# A nanobody against a bacterial GNAT acetyltransferase

A strand and a helix lying side by side pose two chemical problems. The strand offers backbone groups that need precisely aligned hydrogen-bond partners, while the helix mixes charged and nonpolar side chains. Such a site, on a bacterial GNAT family acetyltransferase, was the target for this nanobody.

Target: MYRADGDTSTVLGAFDAERLVGTVMVGHDGHRGWVYYLAVDDRMRGTGLGQRMMAAAEDWLRANGVVKVQLMVRSGNDLVLGFYEHLGYEDANVQVRSKWLIQPTN

Starting nanobody: QVQLQESGGGLVQPGGSLRLSCAASGDIRNIMAVGWYRQSPGKQRELVATINKKGITYHVYSVKGRFTISRENAKNAWYLQMNSLKPEDTGVYYCHALSKRVRYSWGQGTQVTVSS

Here is the predicted structure of the unmutated complex.
Amino acid sequence: MYRADGDTSTVLGAFDAERLVGTVMVGHDGHRGWVYYLAVDDRMRGTGLGQRMMAAAEDWLRANGVVKVQLMVRSGNDLVLGFYEHLGYEDANVQVRSKWLIQPTN
Amino acid sequence: QVQLQESGGGLVQPGGSLRLSCAASGDIRNIMAVGWYRQSPGKQRELVATINKKGITYHVYSVKGRFTISRENAKNAWYLQMNSLKPEDTGVYYCHALSKRVRYSWGQGTQVTVSS
Repeated sequence: MYRADGDTSTVLGAFDAERLVGTVMVGHDGHRGWVYYLAVDDRMRGTGLGQRMMAAAEDWLRANGVVKVQLMVRSGNDLVLGFYEHLGYEDANVQVRSKWLIQPTN
Repeated sequence: QVQLQESGGGLVQPGGSLRLSCAASGDIRNIMAVGWYRQSPGKQRELVATINKKGITYHVYSVKGRFTISRENAKNAWYLQMNSLKPEDTGVYYCHALSKRVRYSWGQGTQVTVSS
């Protein structure tokens, strides 16, 4: 879990009254912006909340001098890909590779 | 818990200038940045400029070099200086806080009309 502890990342929340109904974790690495996680309560489906949360994350990135944002979508998740494509996100035509530098405990 | 109020709009000729003001009442400690937005007739509301707590600014390409966002800490106020105004700058201008709690509501804004 990323820790939001400064001006390089933050977690934005959306509330219906006092109930948390959406979150987006967004940050930047001195080169690119990244959306790490977007979650919207199923009861808010069809309300445009996901789009508004992405707009807020993008505005935060602009306010921090970031000019391009990226994200990753699990393979085969066409519904989520369609959501981001509707918001103007394009396929970057790259593959993600990862390596553990320290093996996870437990 | 913070209220933002826009002012300073008006009617101006092409090439003219206006200074918009955004005054805060309430606790501003949770505001990470303030943005000016505009809504032109027949279009969706769009971001114009932002300024964060460190004074870093962002301006969209269409206003860069003509508009300047600024902040006056002593008055809890933000400004948008608009120079070399064009008819396409016509619209309702809003100031809006960027905070960890996403804000849904918008004020009434201030009308800017650039016309001969």

All structures and changes in binding came from computation, and none was checked by experiment. Residues are numbered sequentially along each chain, without an antibody numbering scheme. Every substitution was made in the nanobody, and each mutant was built from and compared with the incumbent, the best design up to that point.

## S99V + V102L + Y104G

In CDR3, S99 grazed target L12 and Y104 rested against L49. V102 covered G13 and A14 and formed a backbone-to-backbone hydrogen bond with G13.

The mutant was expected to be a much weaker binder, and no reliable pose emerged. Leucine may have fitted the strand poorly, or glycine loosened the loop.

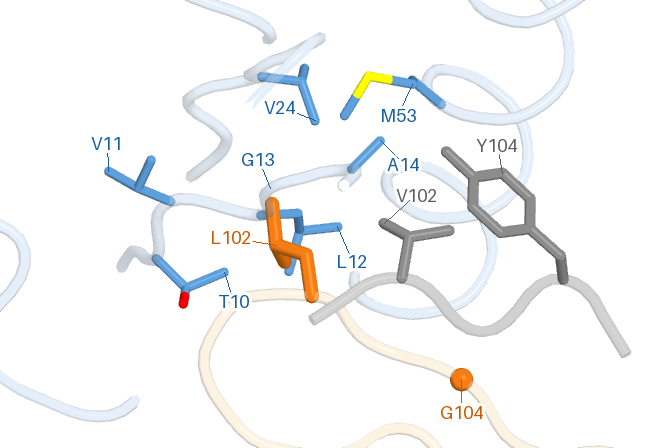
V102L and Y104G overlaid on the earlier pose near L12, G13 and A14, with old side chains gray, new ones orange and target residues blue. Throughout, dashed lines are the polar contacts of just the one model drawn; the description keeps to bonds found in a majority of the models.

## S99N + R101Y + Y104L

Between S99 and Y104, R101 lay against target F15 and hydrogen-bonded to the A17 backbone.

Predicted binding was reduced. Y101 kept the F15 contact but lost the hydrogen bond, N99 still grazed L12, and L104 only brushed F15, L49 and R52. These losses perhaps outweighed new packing between the nanobody's V102 and L12.

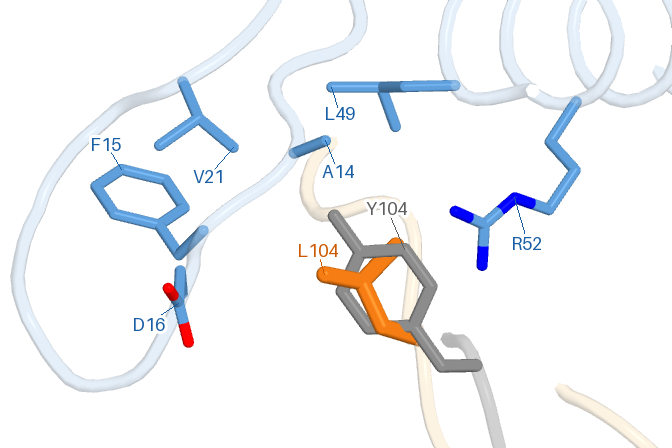
Y104L beside target F15, L49 and R52.

## N52F + Y58N + S99I + R101S

In CDR2, N52 hydrogen-bonded to the backbone of target A63 and Y58 leaned on R62. S99 and R101 met L12 and F15, respectively.

The set was predicted to destabilize the complex severely, leaving no dependable pose. Phenylalanine cannot supply asparagine's side-chain hydrogen bond, one possible cause among several.

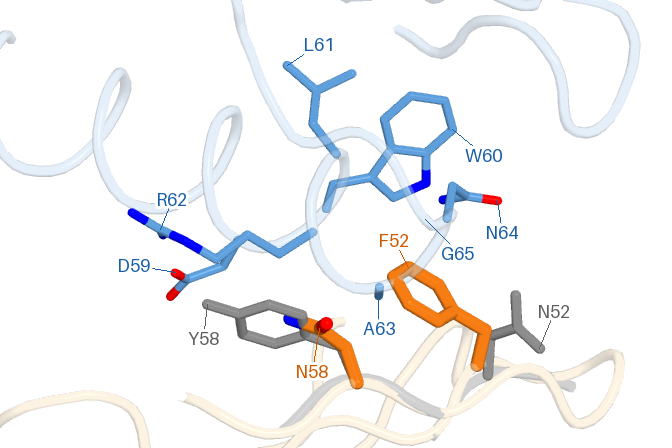
N52F and Y58N overlaid on the earlier pose near target R62, A63 and N64.

## N52Y + Y58D + Y104V

N52 and Y58 held the helix end at target A63 and R62, while Y104 touched L49.

Predicted binding fell sharply, and the mutant could not be placed with confidence. This second ring at position 52 suggested limited room there, although aspartate near the target's D59 could also have been unfavorable.

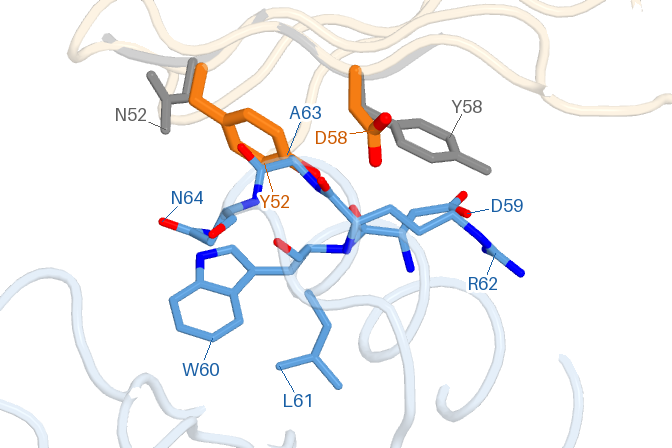
N52Y and Y58D overlaid on the earlier pose near target D59, R62 and A63.

## Y58N + L98I + K100R

Y58 contacted target R62, L98 packed against D59, and K100 paired its backbone with G13.

Predicted binding was essentially unchanged, so the starting design remained the incumbent. N58 hydrogen-bonded to the R62 backbone, I98 reached W60 as well as D59, and the nanobody's M32 gained T10. R100 preserved the G13 bond, which needs no side-chain atoms. The gains may merely have offset the lost tyrosine packing.

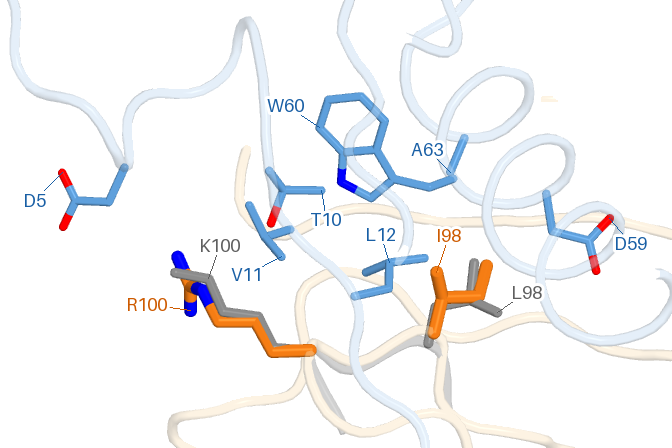
K100R and L98I near target L12, D59 and W60.

## Y58F + L98V + R101N

The original residues lay against target R62, D59 and F15, respectively, with R101 also bonding to A17.

A much weaker binder was expected, with no trustworthy pose. Each replacement was smaller, so the shorter side chains at 98 and 101, in particular, may have fallen short of their partners.

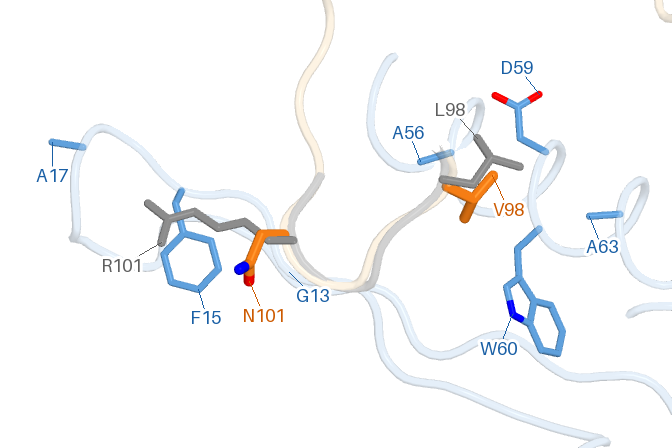
R101N and L98V overlaid on the earlier pose near target F15, A17 and D59.

## M32L + K100R + V102I

M32 in CDR1 rested on target W60, while K100 and V102 both made backbone bonds to G13.

The substitutions left predicted binding about level and were not retained. L32 kept W60, both G13 bonds survived, and I102 extended to L12, M53 and A56. The nanobody's Y37 lost its packing on D59, possibly cancelling that gain.

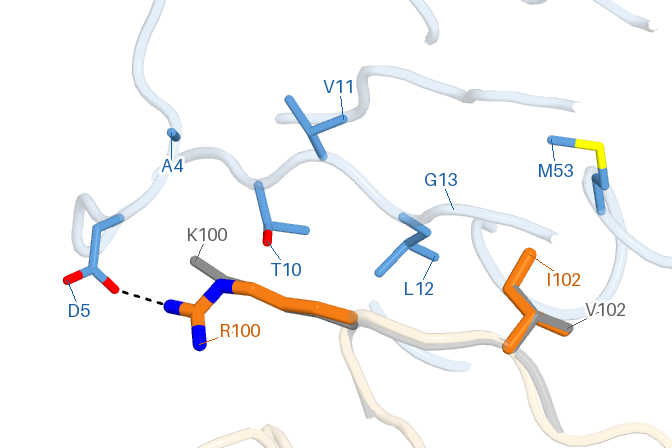
V102I and K100R near target L12, G13 and M53.

## Y58G + K100T + V102L + Y104R

The two tyrosines touched target R62 and L49, and K100 and V102 paired with G13.

Marked destabilization was predicted, and no convincing pose was found. V102L had now appeared in two such mutants, whereas isoleucine was tolerated. This hinted that a β-branched side chain, well suited to extended backbone, belonged at 102.

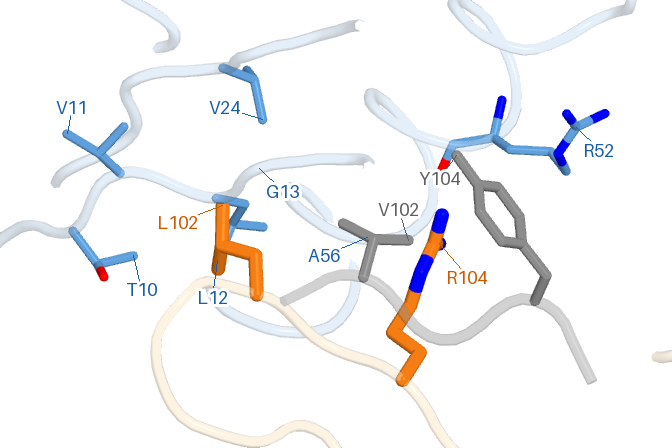
V102L and Y104R overlaid on the earlier pose near target L12, G13 and R52.

## M32L + I56K + L98I

M32 packed on target W60 and L98 on D59, while I56 in CDR2 only skimmed A63.

This mutant was expected to be a stronger binder and became the incumbent. L32 touched T10 and W60, I98 touched D59 and W60, and K56 lay against N64. The nanobody's Y37 lost its D59 packing, and R101 its A17 bond.

Two aliphatic side chains now shared the tryptophan, plausibly shielding it better. However, each had already appeared in a neutral mutant, so the gain could have come from their pairing or from K56.

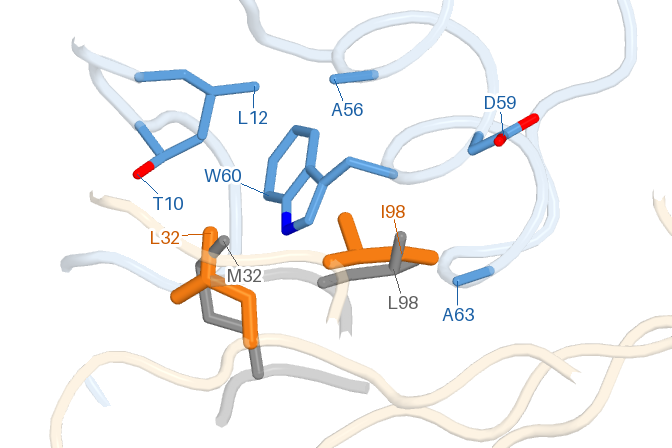
M32L and L98I near target T10, D59 and W60.

## Y58R + S99N + K100R + Y104P

In the new incumbent, Y104 packed against target F15, L49 and R52. Y58, S99 and K100 still met R62, L12 and G13.

The combination was predicted to destabilize the complex. R58 moved to G65, P104 made no lasting contact, and N99 and R100 kept the old contacts. The nanobody's N52 lost its hydrogen bonds to A63 and N64, a likely cost despite new packing by L47 and V102.

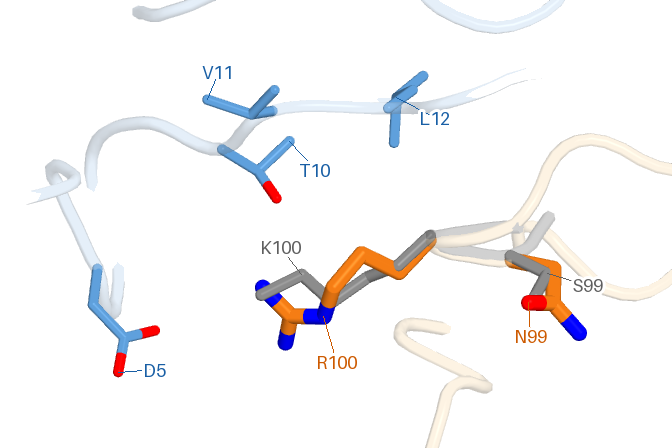
K100R and S99N near target T10, V11 and L12.

## T50L + Y58N + R101M

T50 touched target A63 and Y58 touched R62. R101 lay on F15 and now formed a salt bridge with E18.

Predicted binding stayed about the same, and the incumbent stood. L50 spread across D59, R62 and A63, N58 bonded to the R62 backbone, and M101 kept F15. The salt bridge was either dispensable or compensated for by the other changes.

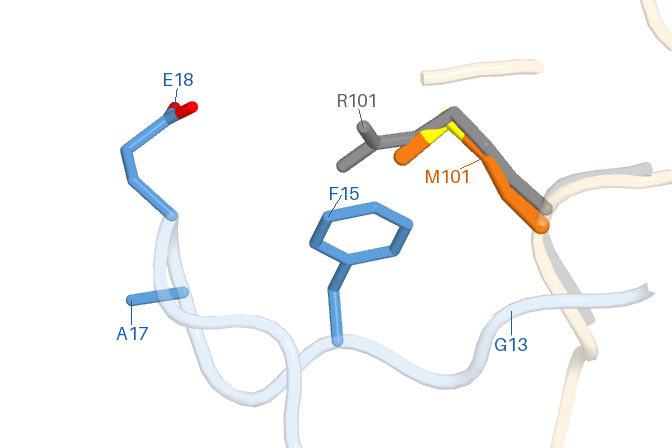
R101M near target F15, A17 and E18.

## I98F + S99A + Y104I

I98 sat against target D59 and W60, S99 grazed L12, and Y104 covered F15, L49 and R52.

Predicted binding was greatly reduced, with no credible pose. Phenylalanine may have been too bulky beside the helix, where leucine and isoleucine had fitted.

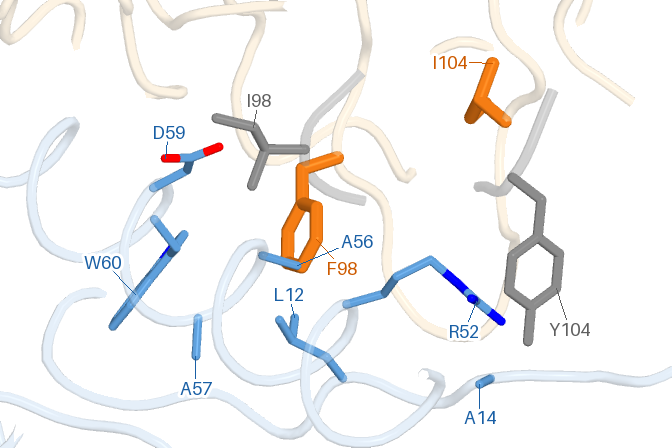
I98F and Y104I overlaid on the earlier pose near target R52, D59 and W60.

## T50V + K56Y + K100E + R101G

T50 and K56 contacted target A63 and N64. K100 paired with G13, and R101 engaged F15 and E18.

The mutant was expected to be a far weaker binder, and its placement was uncertain. Removing three positive charges and adding a negative one may have suited this partly acidic site poorly. Glycine also offered no side chain to F15.

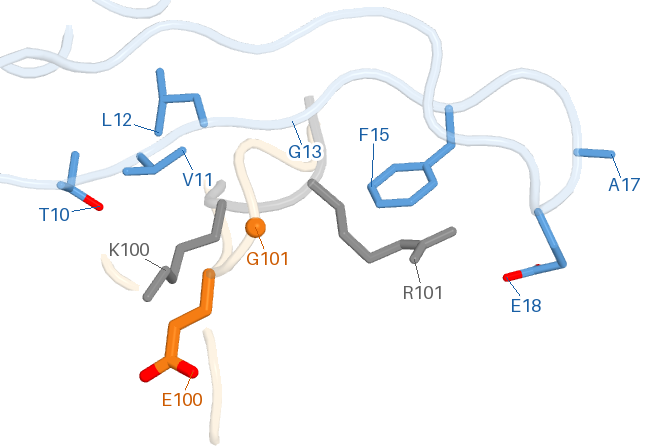
R101G and K100E overlaid on the earlier pose near target G13, F15 and E18.

## K53N + Y58N + K100R + Y104S

K53 in CDR2 had no stable partner. Y58 touched target R62, K100 bonded to G13, and Y104 covered F15, L49 and R52.

Predicted binding improved, and all four substitutions were carried forward. N53 hydrogen-bonded to D5, and N58 to the backbones of both R62 and A63. R100 kept its G13 bond, the nanobody's V102 gained A56, and S104 barely reached R52.

Asparagine can satisfy exposed backbone groups at a helix end, which may have helped, although earlier Y58N mutants had shown no gain. A ring at 104 was evidently not essential.

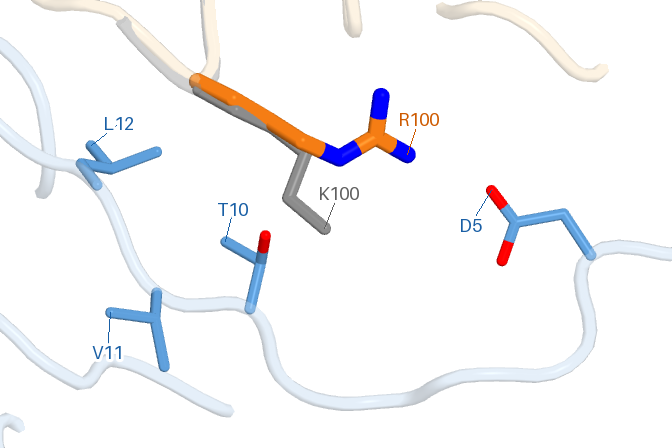
K100R near target D5, T10, V11 and L12.

## R29S + K54H + R103Y

R29 in CDR1 and R103 in CDR3 had no persistent contacts, and K54 only brushed target G6 and D7.

These changes were predicted to stabilize the complex, making this mutant the incumbent. S29 and Y103 made no steady contacts either, and H54 grazed D7. Elsewhere in the nanobody, S104 gained a hydrogen bond to R52 and V102 lost A14. The substituted residues' own contacts did not explain the improvement.

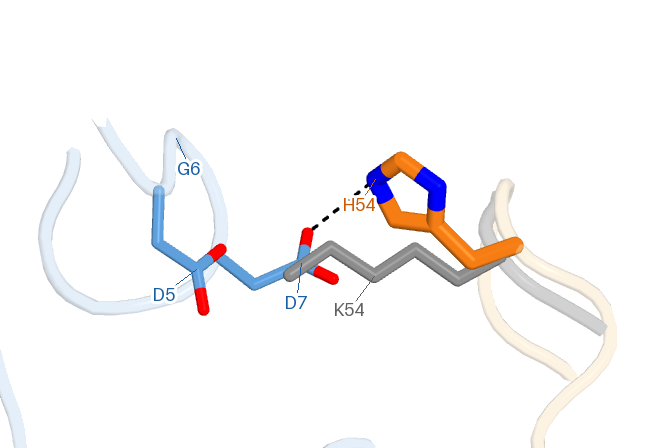
K54H beside target D5, G6 and D7.

## L32Y + T50S + R101H

L32 packed against target T10 and W60, T50 against A63, and R101 against F15.

Predicted binding was sharply reduced. Yet Y32 kept its partners, added L12 and hydrogen-bonded to T10, while S50 and H101 retained their packing. The nanobody's N52 and S104 lost their hydrogen bonds to N64 and R52, suggesting that the larger ring may have shifted the interface.

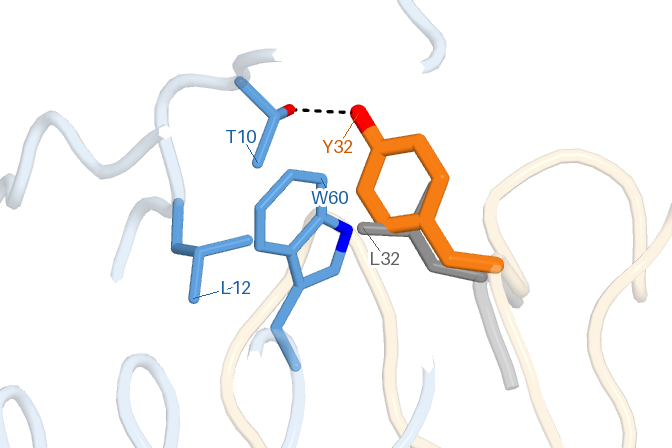
L32Y beside target T10, L12 and W60.

## The resulting design and the site's preferences

The best design was the incumbent produced by R29S + K54H + R103Y, which also carried M32L + I56K + L98I and K53N + Y58N + K100R + Y104S. It was expected to be a much stronger binder than the start, and its interface was modelled with confidence.

Final nanobody: QVQLQESGGGLVQPGGSLRLSCAASGDISNILAVGWYRQSPGKQRELVATINNHGKTNHVYSVKGRFTISRENAKNAWYLQMNSLKPEDTGVYYCHAISRRVYSSWGQGTQVTVSS

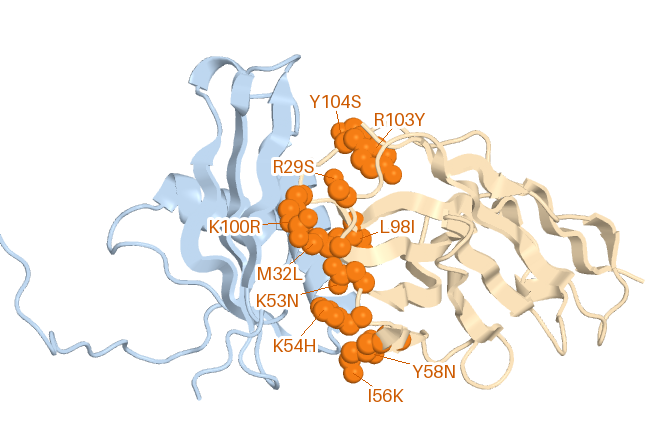
The whole final complex, with the target pale blue, the nanobody pale orange and side chains that differ from the start as orange spheres.

Along the strand, the predictions favored backbone pairing of nanobody positions 100 and 102 with target G13, using lysine or arginine at 100 and valine or isoleucine at 102. Position 101 suited a long, flexible side chain over F15.

Along the helix, they favored medium-sized aliphatic residues, L32 and I98, against target W60, with framework Y37 bonding to D59 and L47 resting on R62. At the helix end, nanobody T50 and K56 packed on A63 and N64, while the small polar N52 and N58 bonded to N64 and the R62 and A63 backbones. S104 supplied a further hydrogen bond, to R52.

Since no substitution was tried alone, the cautions remain inferences. The predictions disfavored mutants with aromatic rings at 32, 52 or 98, leucine at 102, short side chains at 101, added acidic residues or any tested replacement of S99.